The target was an autophagy-related protein from Euplotes crassus, possibly a single domain of it. The site covered one face of a helix, a neighbouring strand and the loops around them.

Target sequence: MEDYKSGPLATRKAASKKATDKFPSKIPIICQKSTSSVLPSLAKSKFLIPKSLEVLEFERLIRKRISLDEREAIFFLINGKIMPRKDSTMEQVYEKEKDEDGFLYVIYTEENFIG

Starting antibody Fv: VH: QVQLQESGPGLVKPSETLSLTCAVSGHSDSSANDWGWIRQPPGRGLEWIGSITENGNSYTNPSLKSRATISVDTSKNQFSLKLNSVTAADTAVYYCAREAPDSIYLAYWGQGTLVTVSS VL: DIQLTQSPSFLSASVGDRVTIICRASQGIGRLLAWYQQKPGKAPKLLIYAASNLQSGVPSRFSGSGSGTEFTLTISSLQPEDFATYYCQQELSNTETFGQGTKVEIK

Folding the sequences together gives this model.
């Protein structure tokens, strides 16, 4: 699992700014499996997601990418701690919870994440 | 810049197996996209056949599940459809398609290939 | 299975007209709906994703709206090149369902 916060802040800011300048209707997200999770890992962690997409719709994207059966549970933790409302837009979550570097950091896990 | 090209026989006899391959070129740096097969009988609407992830997990239209097999060969950057026991009802234009980066929606389509099932 | 029903099935309109096509889902699908355009002899082309987001390279006269069970594709000023069949598609379930299509004829 890559540590996307290990590099210099200025470099990370430049990357997110390049993405949002090129695609102003989208938000840059880093999404990774929780380190304690048994769910499948994503092949990539960086996403550009439409601002108007709801959390539920982003969940569907991730389920499809990890081939998760519709009966299996998945939960998102923003910044590893905050469970977003499913009917919130990704823009609402981004503006409230984005990192200083301009990325939104999301961890996914199965129901057993209270470690 | 992603390009898709379907290939395979244009004529298949009833009861035989329809076999198609889709070659992908101009590869994007996105590695987590699904590939799909869609068909369209002449003068009719689009019918989703199935999709496959890079991890090899596939989902198939329940009406075709017993007959359809979708596979991917990541080393050759291509994916395939086999449809067993075909009938005239399987005559259609067959499309392969791929999702856009960070999307579940099919942004890249091949040009389609007509497969006719006839004696 | 989620069924998608488009209306109208056929539509004839003049250049410059405002055209509206409706897609209804048999159950709520959030905004997990796309619109495709297909011209005769060509592959479908993605126009709108996630109900309302315009795909890159698609003219701004196309727009989408809706959520839940009812969705609308609008062409604000019909052009000759918009003669095509339009399909909606849902992505909530793993079974990716298309609507039956709406054919738009230009007069």
């Amino acid at each position: 699992m890559e540590d996307y916060k290990s590099g210099p802040l200025a470099t990370r800011k430049a990357a997110s700014k390049k993405a949002t300048d090129k695609f102003p209707s989208k938000i840059p997200i880093i999404c990774q499996k929780s380190t304690s999770s048994v769910l499948p890992s994503l092949a990539k962690s960086k996403f550009l997601i439409p601002k108007s997409l709801e959390v539920l719709e982003f969940e569907r994207l991730i389920r499809k990418r990890i081939s998760l059966d519709e009966r299996e549970a998945i939960f998102f933790l923003i910044n590893g701690k905050i469970m977003p409302r499913k009917d919130s837009t990704m823009e609402q979550v981004y503006e409230k919870e984005k990192d200083e570097d301009g990325f939104l950091y999301v961890i996914y896990t199965e129901e057993n994440f209270i470690g | 810049q992603v390009q898709l090209q379907e290939s395979g026989p244009g004529l298949v006899k009833p009861s035989e197996t329809l076999s198609l391959t889709c070659a992908v070129s101009g590869h994007s740096d996105s590695s987590a996209n699904d590939w799909g097969w869609i068909r369209q009988p002449p003068g009719r609407g689009l019918e989703w056949i199935g999709s496959i992830t890079e991890n090899g997990n596939s989902y198939t239209n329940p009406s075709l599940k017993s007959r359809a097999t979708i596979s991917v060969d990541t080393s050759k950057n291509q994916f395939s459809l086999k449809l067993n026991s075909v009938t005239a009802a399987d005559t259609a234009v067959y499309y392969c398609a791929r999702e856009a980066p960070d999307s579940i929606y099919l942004a890249y389509w091949g040009q389609g290939t007509l497969v006719t099932v006839s004696s | 299975d989620i069924q998608l029903t488009q209306s109208p099935s056929f539509l004839s309109a003049s250049v410059g007209d405002r055209v509206t096509i409706i897609c209804r889902a048999s159950q709520g699908i959030g905004r997990l709906l796309a619109w495709y355009q297909q011209k005769p002899g060509k592959a479908p082309k993605l126009l709108i994703y996630a109900a309302s987001n315009l795909q890159s390279g698609v003219p701004s006269r196309f727009s989408g709206s809706g959520s839940g069970t009812e969705f609308t594709l609008t062409i604000s000023s019909l052009q000759p090149e918009d003669f095509a069949t339009y399909y909606c598609q849902q992505e909530l379930s793993n079974t990716e369902t298309f609507g039956q299509g709406t054919k738009v004829e230009i007069k």

With each chain numbered sequentially, the target site included basic K44, R60, K64 and R65, acidic E54, E57 and E70, and nonpolar F47, P50 and L61. All structures and outcomes here came from computation, and none from measurement. Each mutant was compared with the parent, meaning the best design up to that point.

The first mutant changed D to E at heavy position 102, and predicted affinity decreased. The aspartate had formed a salt bridge with target K44, rested against F47 and hydrogen-bonded to the backbone of L48. Glutamate kept the charge but may have been too long for that arrangement, although the mutant could not be placed reliably.

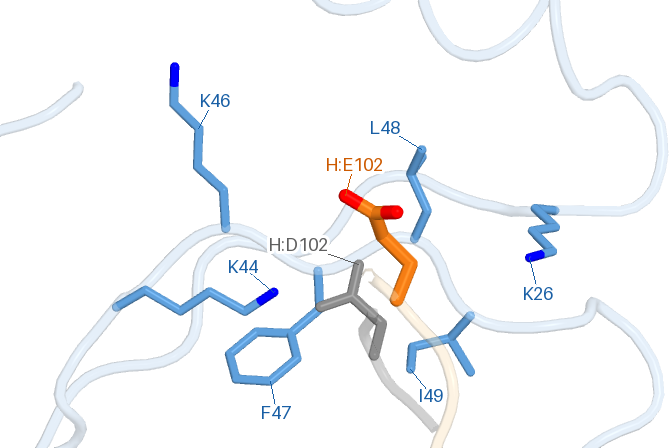
D to E at heavy 102 is overlaid on the parent's pose, with the old side chain gray, the new one orange and target residues, including K44, F47 and L48, blue. Dashes in these pictures mark polar contacts in a single prediction; only those that persist from model to model count as bonds in the text.

Pairing N to Q at heavy position 33 with P to E at heavy position 101 decreased predicted affinity. Heavy N33 had only grazed target R65, and heavy P101 had made no lasting contact. Losing proline might have loosened its loop, but the binding geometry was uncertain and neither change was tested alone.

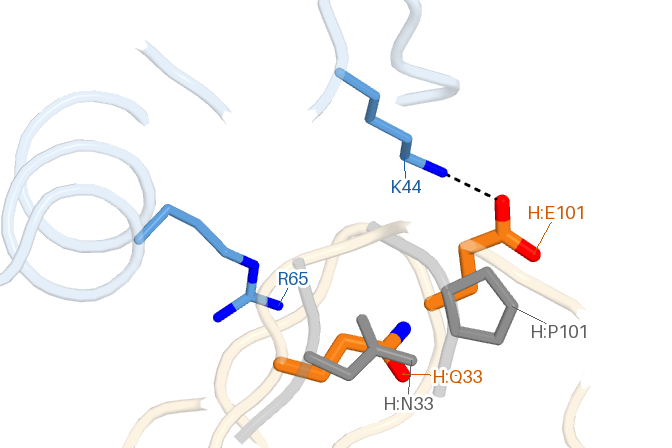
N to Q at heavy 33 and P to E at heavy 101 are shown with target K44 and R65.

With N to D at heavy position 55, predicted affinity went down. The asparagine had no stable partner on the target and the mutant had no dependable placement, so the contacts did not explain the loss.

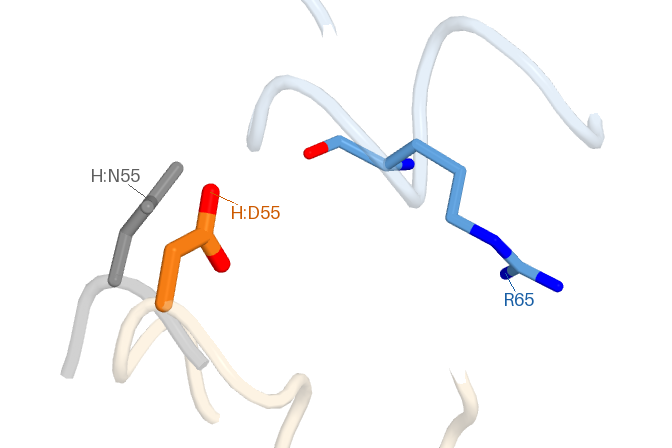
N to D at heavy 55 is shown with target R65.

Changing R to E at light position 31 lowered predicted affinity. The arginine had made salt bridges with target E54 and E57 and a hydrogen bond to the backbone of S52. No trustworthy complex emerged, but an acid facing that acidic patch would probably have been repelled.

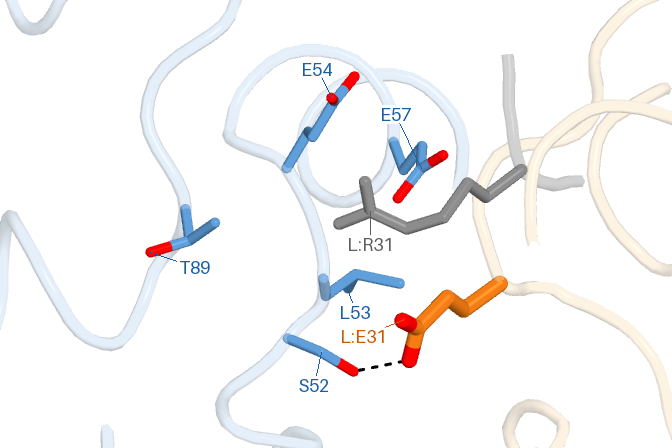
R to E at light 31 appears with target S52, E54 and E57.

The next mutant combined N to Y at heavy position 55 with E to D at light position 96, and its predicted affinity decreased. Heavy N55 had lacked a steady contact, whereas light E96 had formed a salt bridge with target K64. The shorter acid may have fallen short of the lysine, though the model was inconclusive and the tyrosine could also have been responsible.

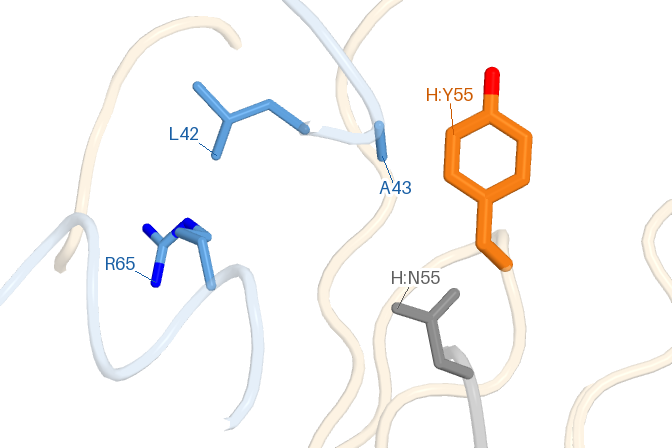
N to Y at heavy 55 is shown with target L42, A43 and R65.

L to F at light position 32 brought a decrease in predicted affinity. The leucine had lain against target E57 and R60. A rigid, larger ring perhaps fitted poorly there, but its own contacts could not be established.

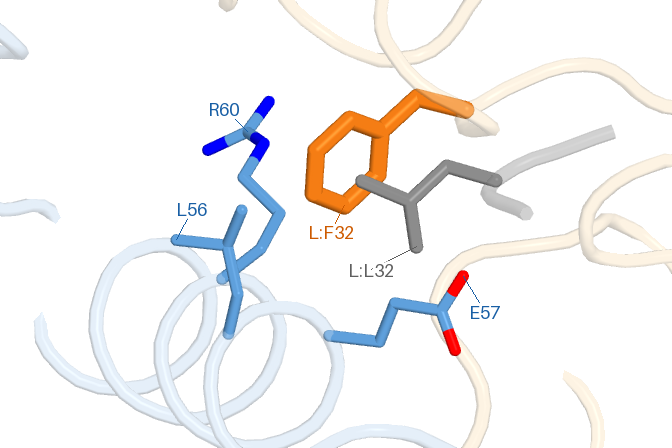
L to F at light 32 is drawn with target L56, E57 and R60.

When R was changed to L at light position 31, predicted affinity fell, and no convincing pose was found. Leucine could not replace the arginine's salt bridges to target E54 and E57. Since both a neutral and an acidic replacement lost ground, the positive charge itself probably mattered.

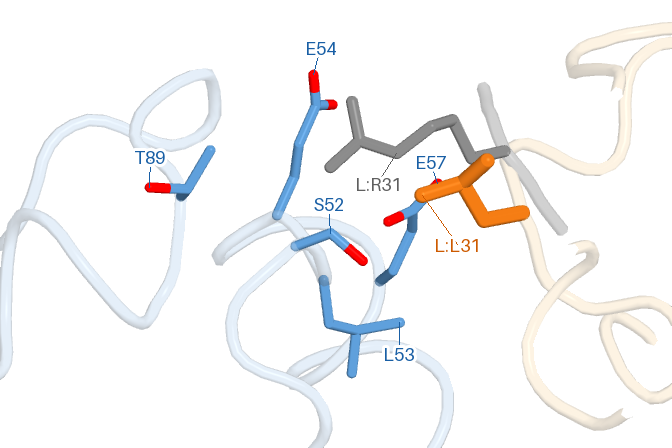
R to L at light 31 is shown with target S52, E54 and E57.

Together, A to G at heavy position 32 and N to D at light position 94 decreased predicted affinity. The alanine had touched target R65 and hydrogen-bonded to it through its own backbone, while the asparagine had bonded to target R60 and, through its backbone, E70. Extra flexibility from glycine or repulsion between aspartate and target E70 could have contributed, but the paired changes and uncertain pose left the cause open.

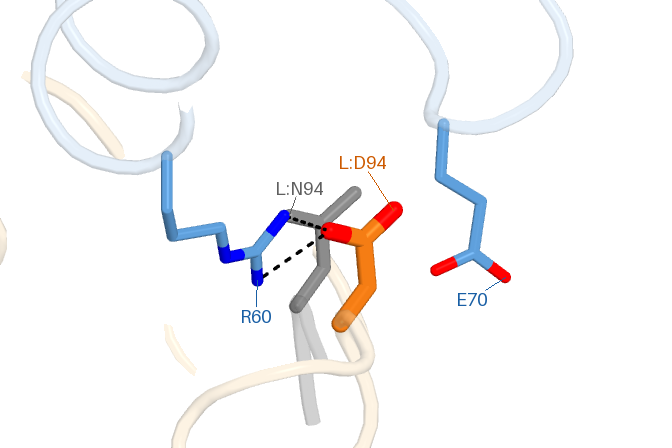
N to D at light 94 appears with target R60 and E70.

After S to D at heavy position 30, predicted affinity decreased. The serine had made no persistent contact and the mutant's placement was unclear, leaving no evident structural explanation.

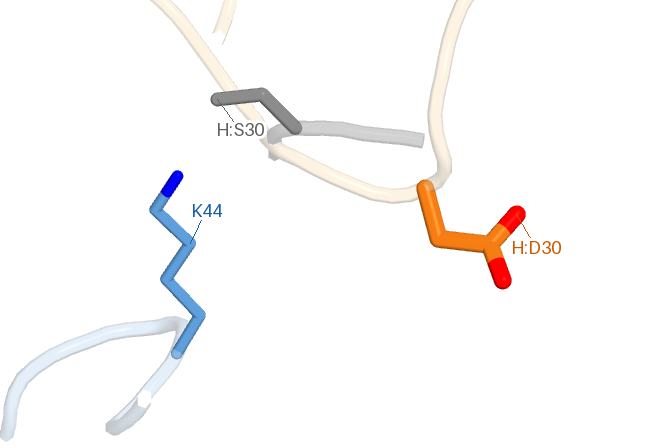
S to D at heavy 30 is overlaid on the parent's pose with target K44.

Changing S to Y at light position 93 reduced predicted affinity. The serine's backbone had hydrogen-bonded to target R60. A bulky ring may have disturbed that stretch of loop, though the mutant was not modelled well enough to tell.

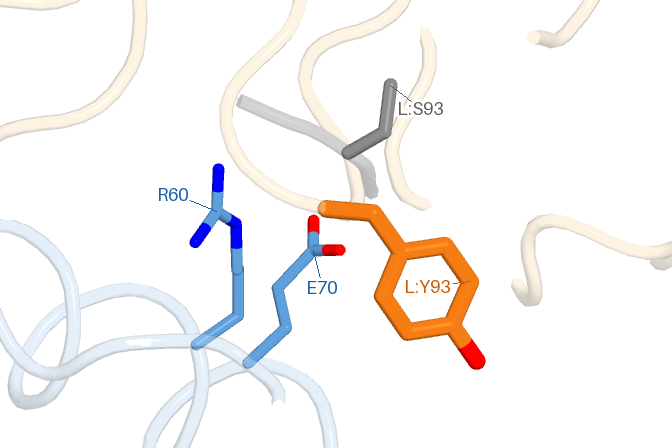
S to Y at light 93 is overlaid on the parent's pose with target R60 and E70.

For D to M at heavy position 102, the result was a decrease in predicted affinity, with no settled binding mode. Methionine lacked the charge that had paired with target K44. Taken with the glutamate result, this suggested that the position needed a side chain both short and acidic.

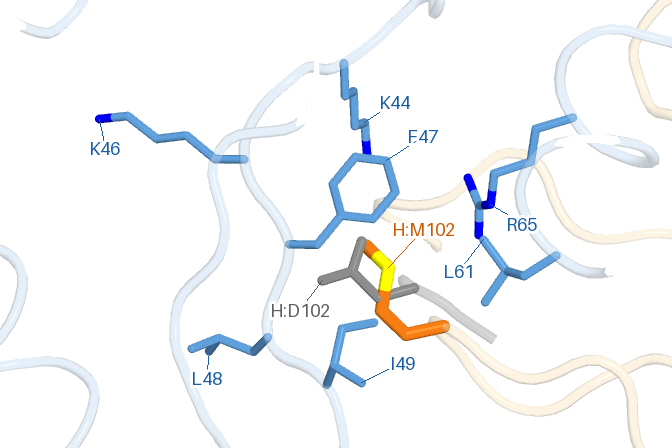
D to M at heavy 102 is drawn with target K44, F47 and L48.

A mutant with N to W at light position 94 showed decreased predicted affinity. The compact asparagine had hydrogen-bonded to target R60 while sitting against E70. Tryptophan was plausibly too large for this polar spot, although where it would sit remained unresolved.

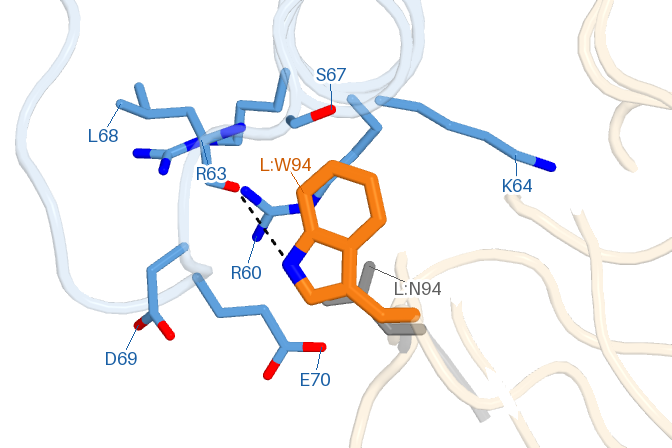
N to W at light 94 is shown with target residues including R60, K64 and E70.

With S to T at light position 93, predicted affinity increased, and this mutant became the parent. Threonine kept the same backbone hydrogen bond to target R60, so the contacts did not explain the gain. Its small branched side chain may have steadied the loop in a way tyrosine could not.

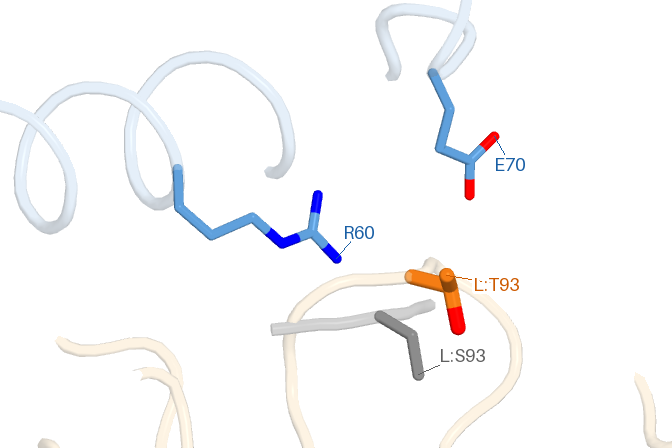
S to T at light 93 appears with target R60 and E70.

On that parent, A to E at heavy position 32 decreased predicted affinity sharply. The alanine's backbone had hydrogen-bonded to target R65, and the mutant could not be positioned with confidence. Although its charge complemented the arginine, glutamate may have been too large for such a close approach.

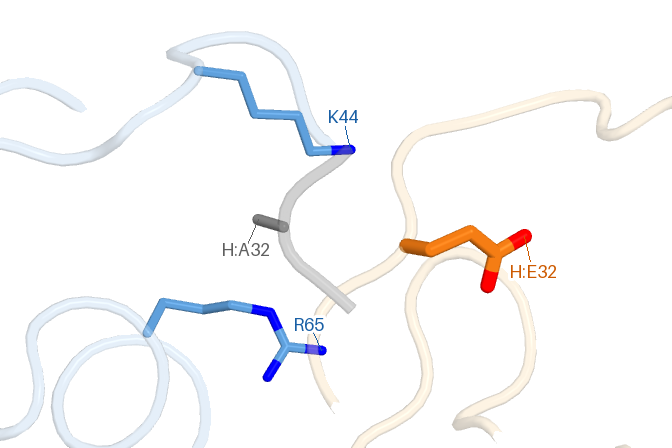
A to E at heavy 32 is overlaid on the parent's pose with target K44 and R65.

Combining L to K at light position 92 with T back to S at light position 93 increased predicted affinity, and both changes were carried forward. These positions kept their backbone hydrogen bonds to target R60, while the lysine now lay against target E70 and the serine hydrogen-bonded to it. The pose also shifted: heavy D29 met target F23, and heavy S31 hydrogen-bonded to target K44 and L48. Meanwhile, target R65 lost its hydrogen bond with heavy A32 and salt bridge with heavy E99, and heavy N57 left target S67.

This mutant differed from the starting Fv only by light K92, so the lysine accounted for the predicted gain over the start. A positive charge near target E70 was a plausible reason, although no salt bridge was seen between them.

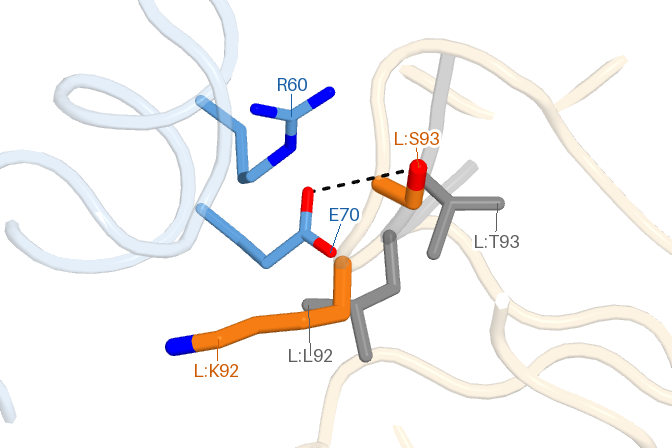
L to K at light 92 and T to S at light 93 are shown with target R60 and E70.

Changing T to Q at heavy position 53 raised predicted affinity and gave a new parent. The threonine had rested on target R65, whereas glutamine hydrogen-bonded to target S67 and the backbone of K64, probably helped by its longer reach and amide group. The pose moved again, and the recently gained contacts of heavy D29 and S31 disappeared. In exchange, heavy N33 hydrogen-bonded to target R65, heavy E99 recovered its salt bridge to that arginine, and heavy N57 returned to target S67.

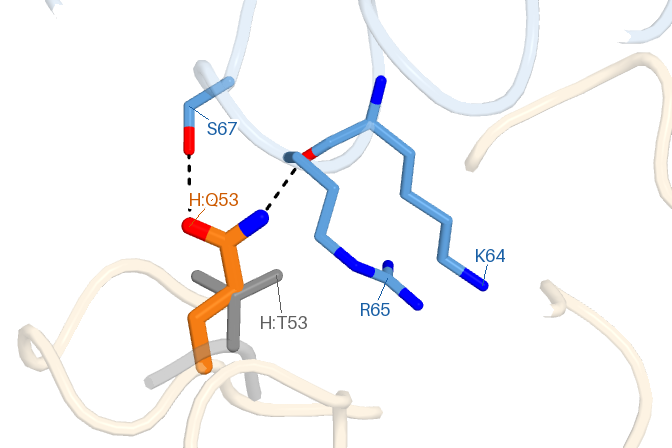
T to Q at heavy 53 is shown with target K64, R65 and S67, with the earlier binder overlaid on the mutant's pose.

A to V at light position 50 produced a large decrease in predicted affinity. The alanine had only brushed target L53 and E57, while valine pressed against E57. The added nonpolar bulk may have crowded an acid that light R31 used for a salt bridge.

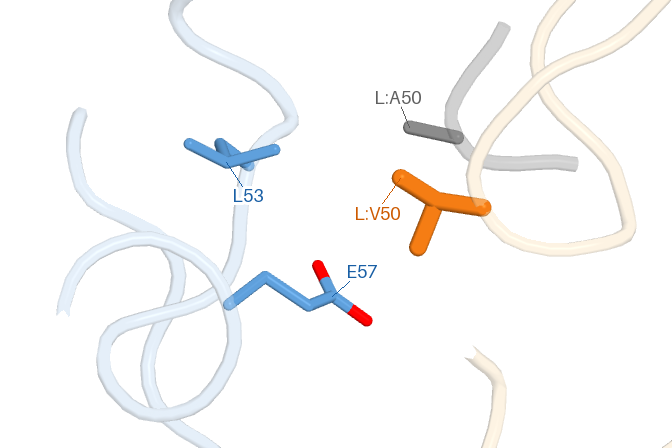
A to V at light 50 is drawn with target L53 and E57.

The best design overall carried L to K at light position 92 and T to Q at heavy position 53. Its predicted affinity was far higher than that of the starting Fv, and its interface was modelled with confidence.

Final sequence: VH: QVQLQESGPGLVKPSETLSLTCAVSGHSDSSANDWGWIRQPPGRGLEWIGSIQENGNSYTNPSLKSRATISVDTSKNQFSLKLNSVTAADTAVYYCAREAPDSIYLAYWGQGTLVTVSS VL: DIQLTQSPSFLSASVGDRVTIICRASQGIGRLLAWYQQKPGKAPKLLIYAASNLQSGVPSRFSGSGSGTEFTLTISSLQPEDFATYYCQQEKSNTETFGQGTKVEIK

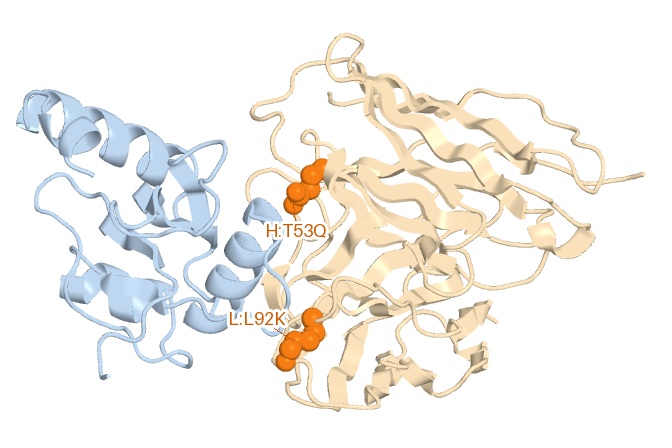
The whole final complex shows the target in pale blue and the binder in pale orange, with side chains that differ from the start as orange spheres.

Taken together, the predictions favored charges matched to each patch of the target. In the final model, target K64 paired with the acids heavy D34, heavy E99, light E91 and light E96, and heavy E99 also reached target R65. A short acid was preferred at heavy 102 for target K44, and arginine at light 31 for target E54 and E57. Packing came from heavy I104 on target L61 and K64, light L32 on target E57 and R60, and light Y49 on target P50, though of these only the leucine was varied.

Around that core, the predictions favored glutamine at heavy 53 and asparagine at light 94 for hydrogen bonding, a small residue at light 93, and lysine at light 92, even though its contacts did not persist in the final model. They argued against extra bulk at light 32, 50 and 94, an aromatic ring at light 93, and replacing light R31 or heavy D102. They also gave no support to adding acids merely because the site was rich in basic residues, since doing so at heavy 30, 32 or 55 decreased predicted affinity each time.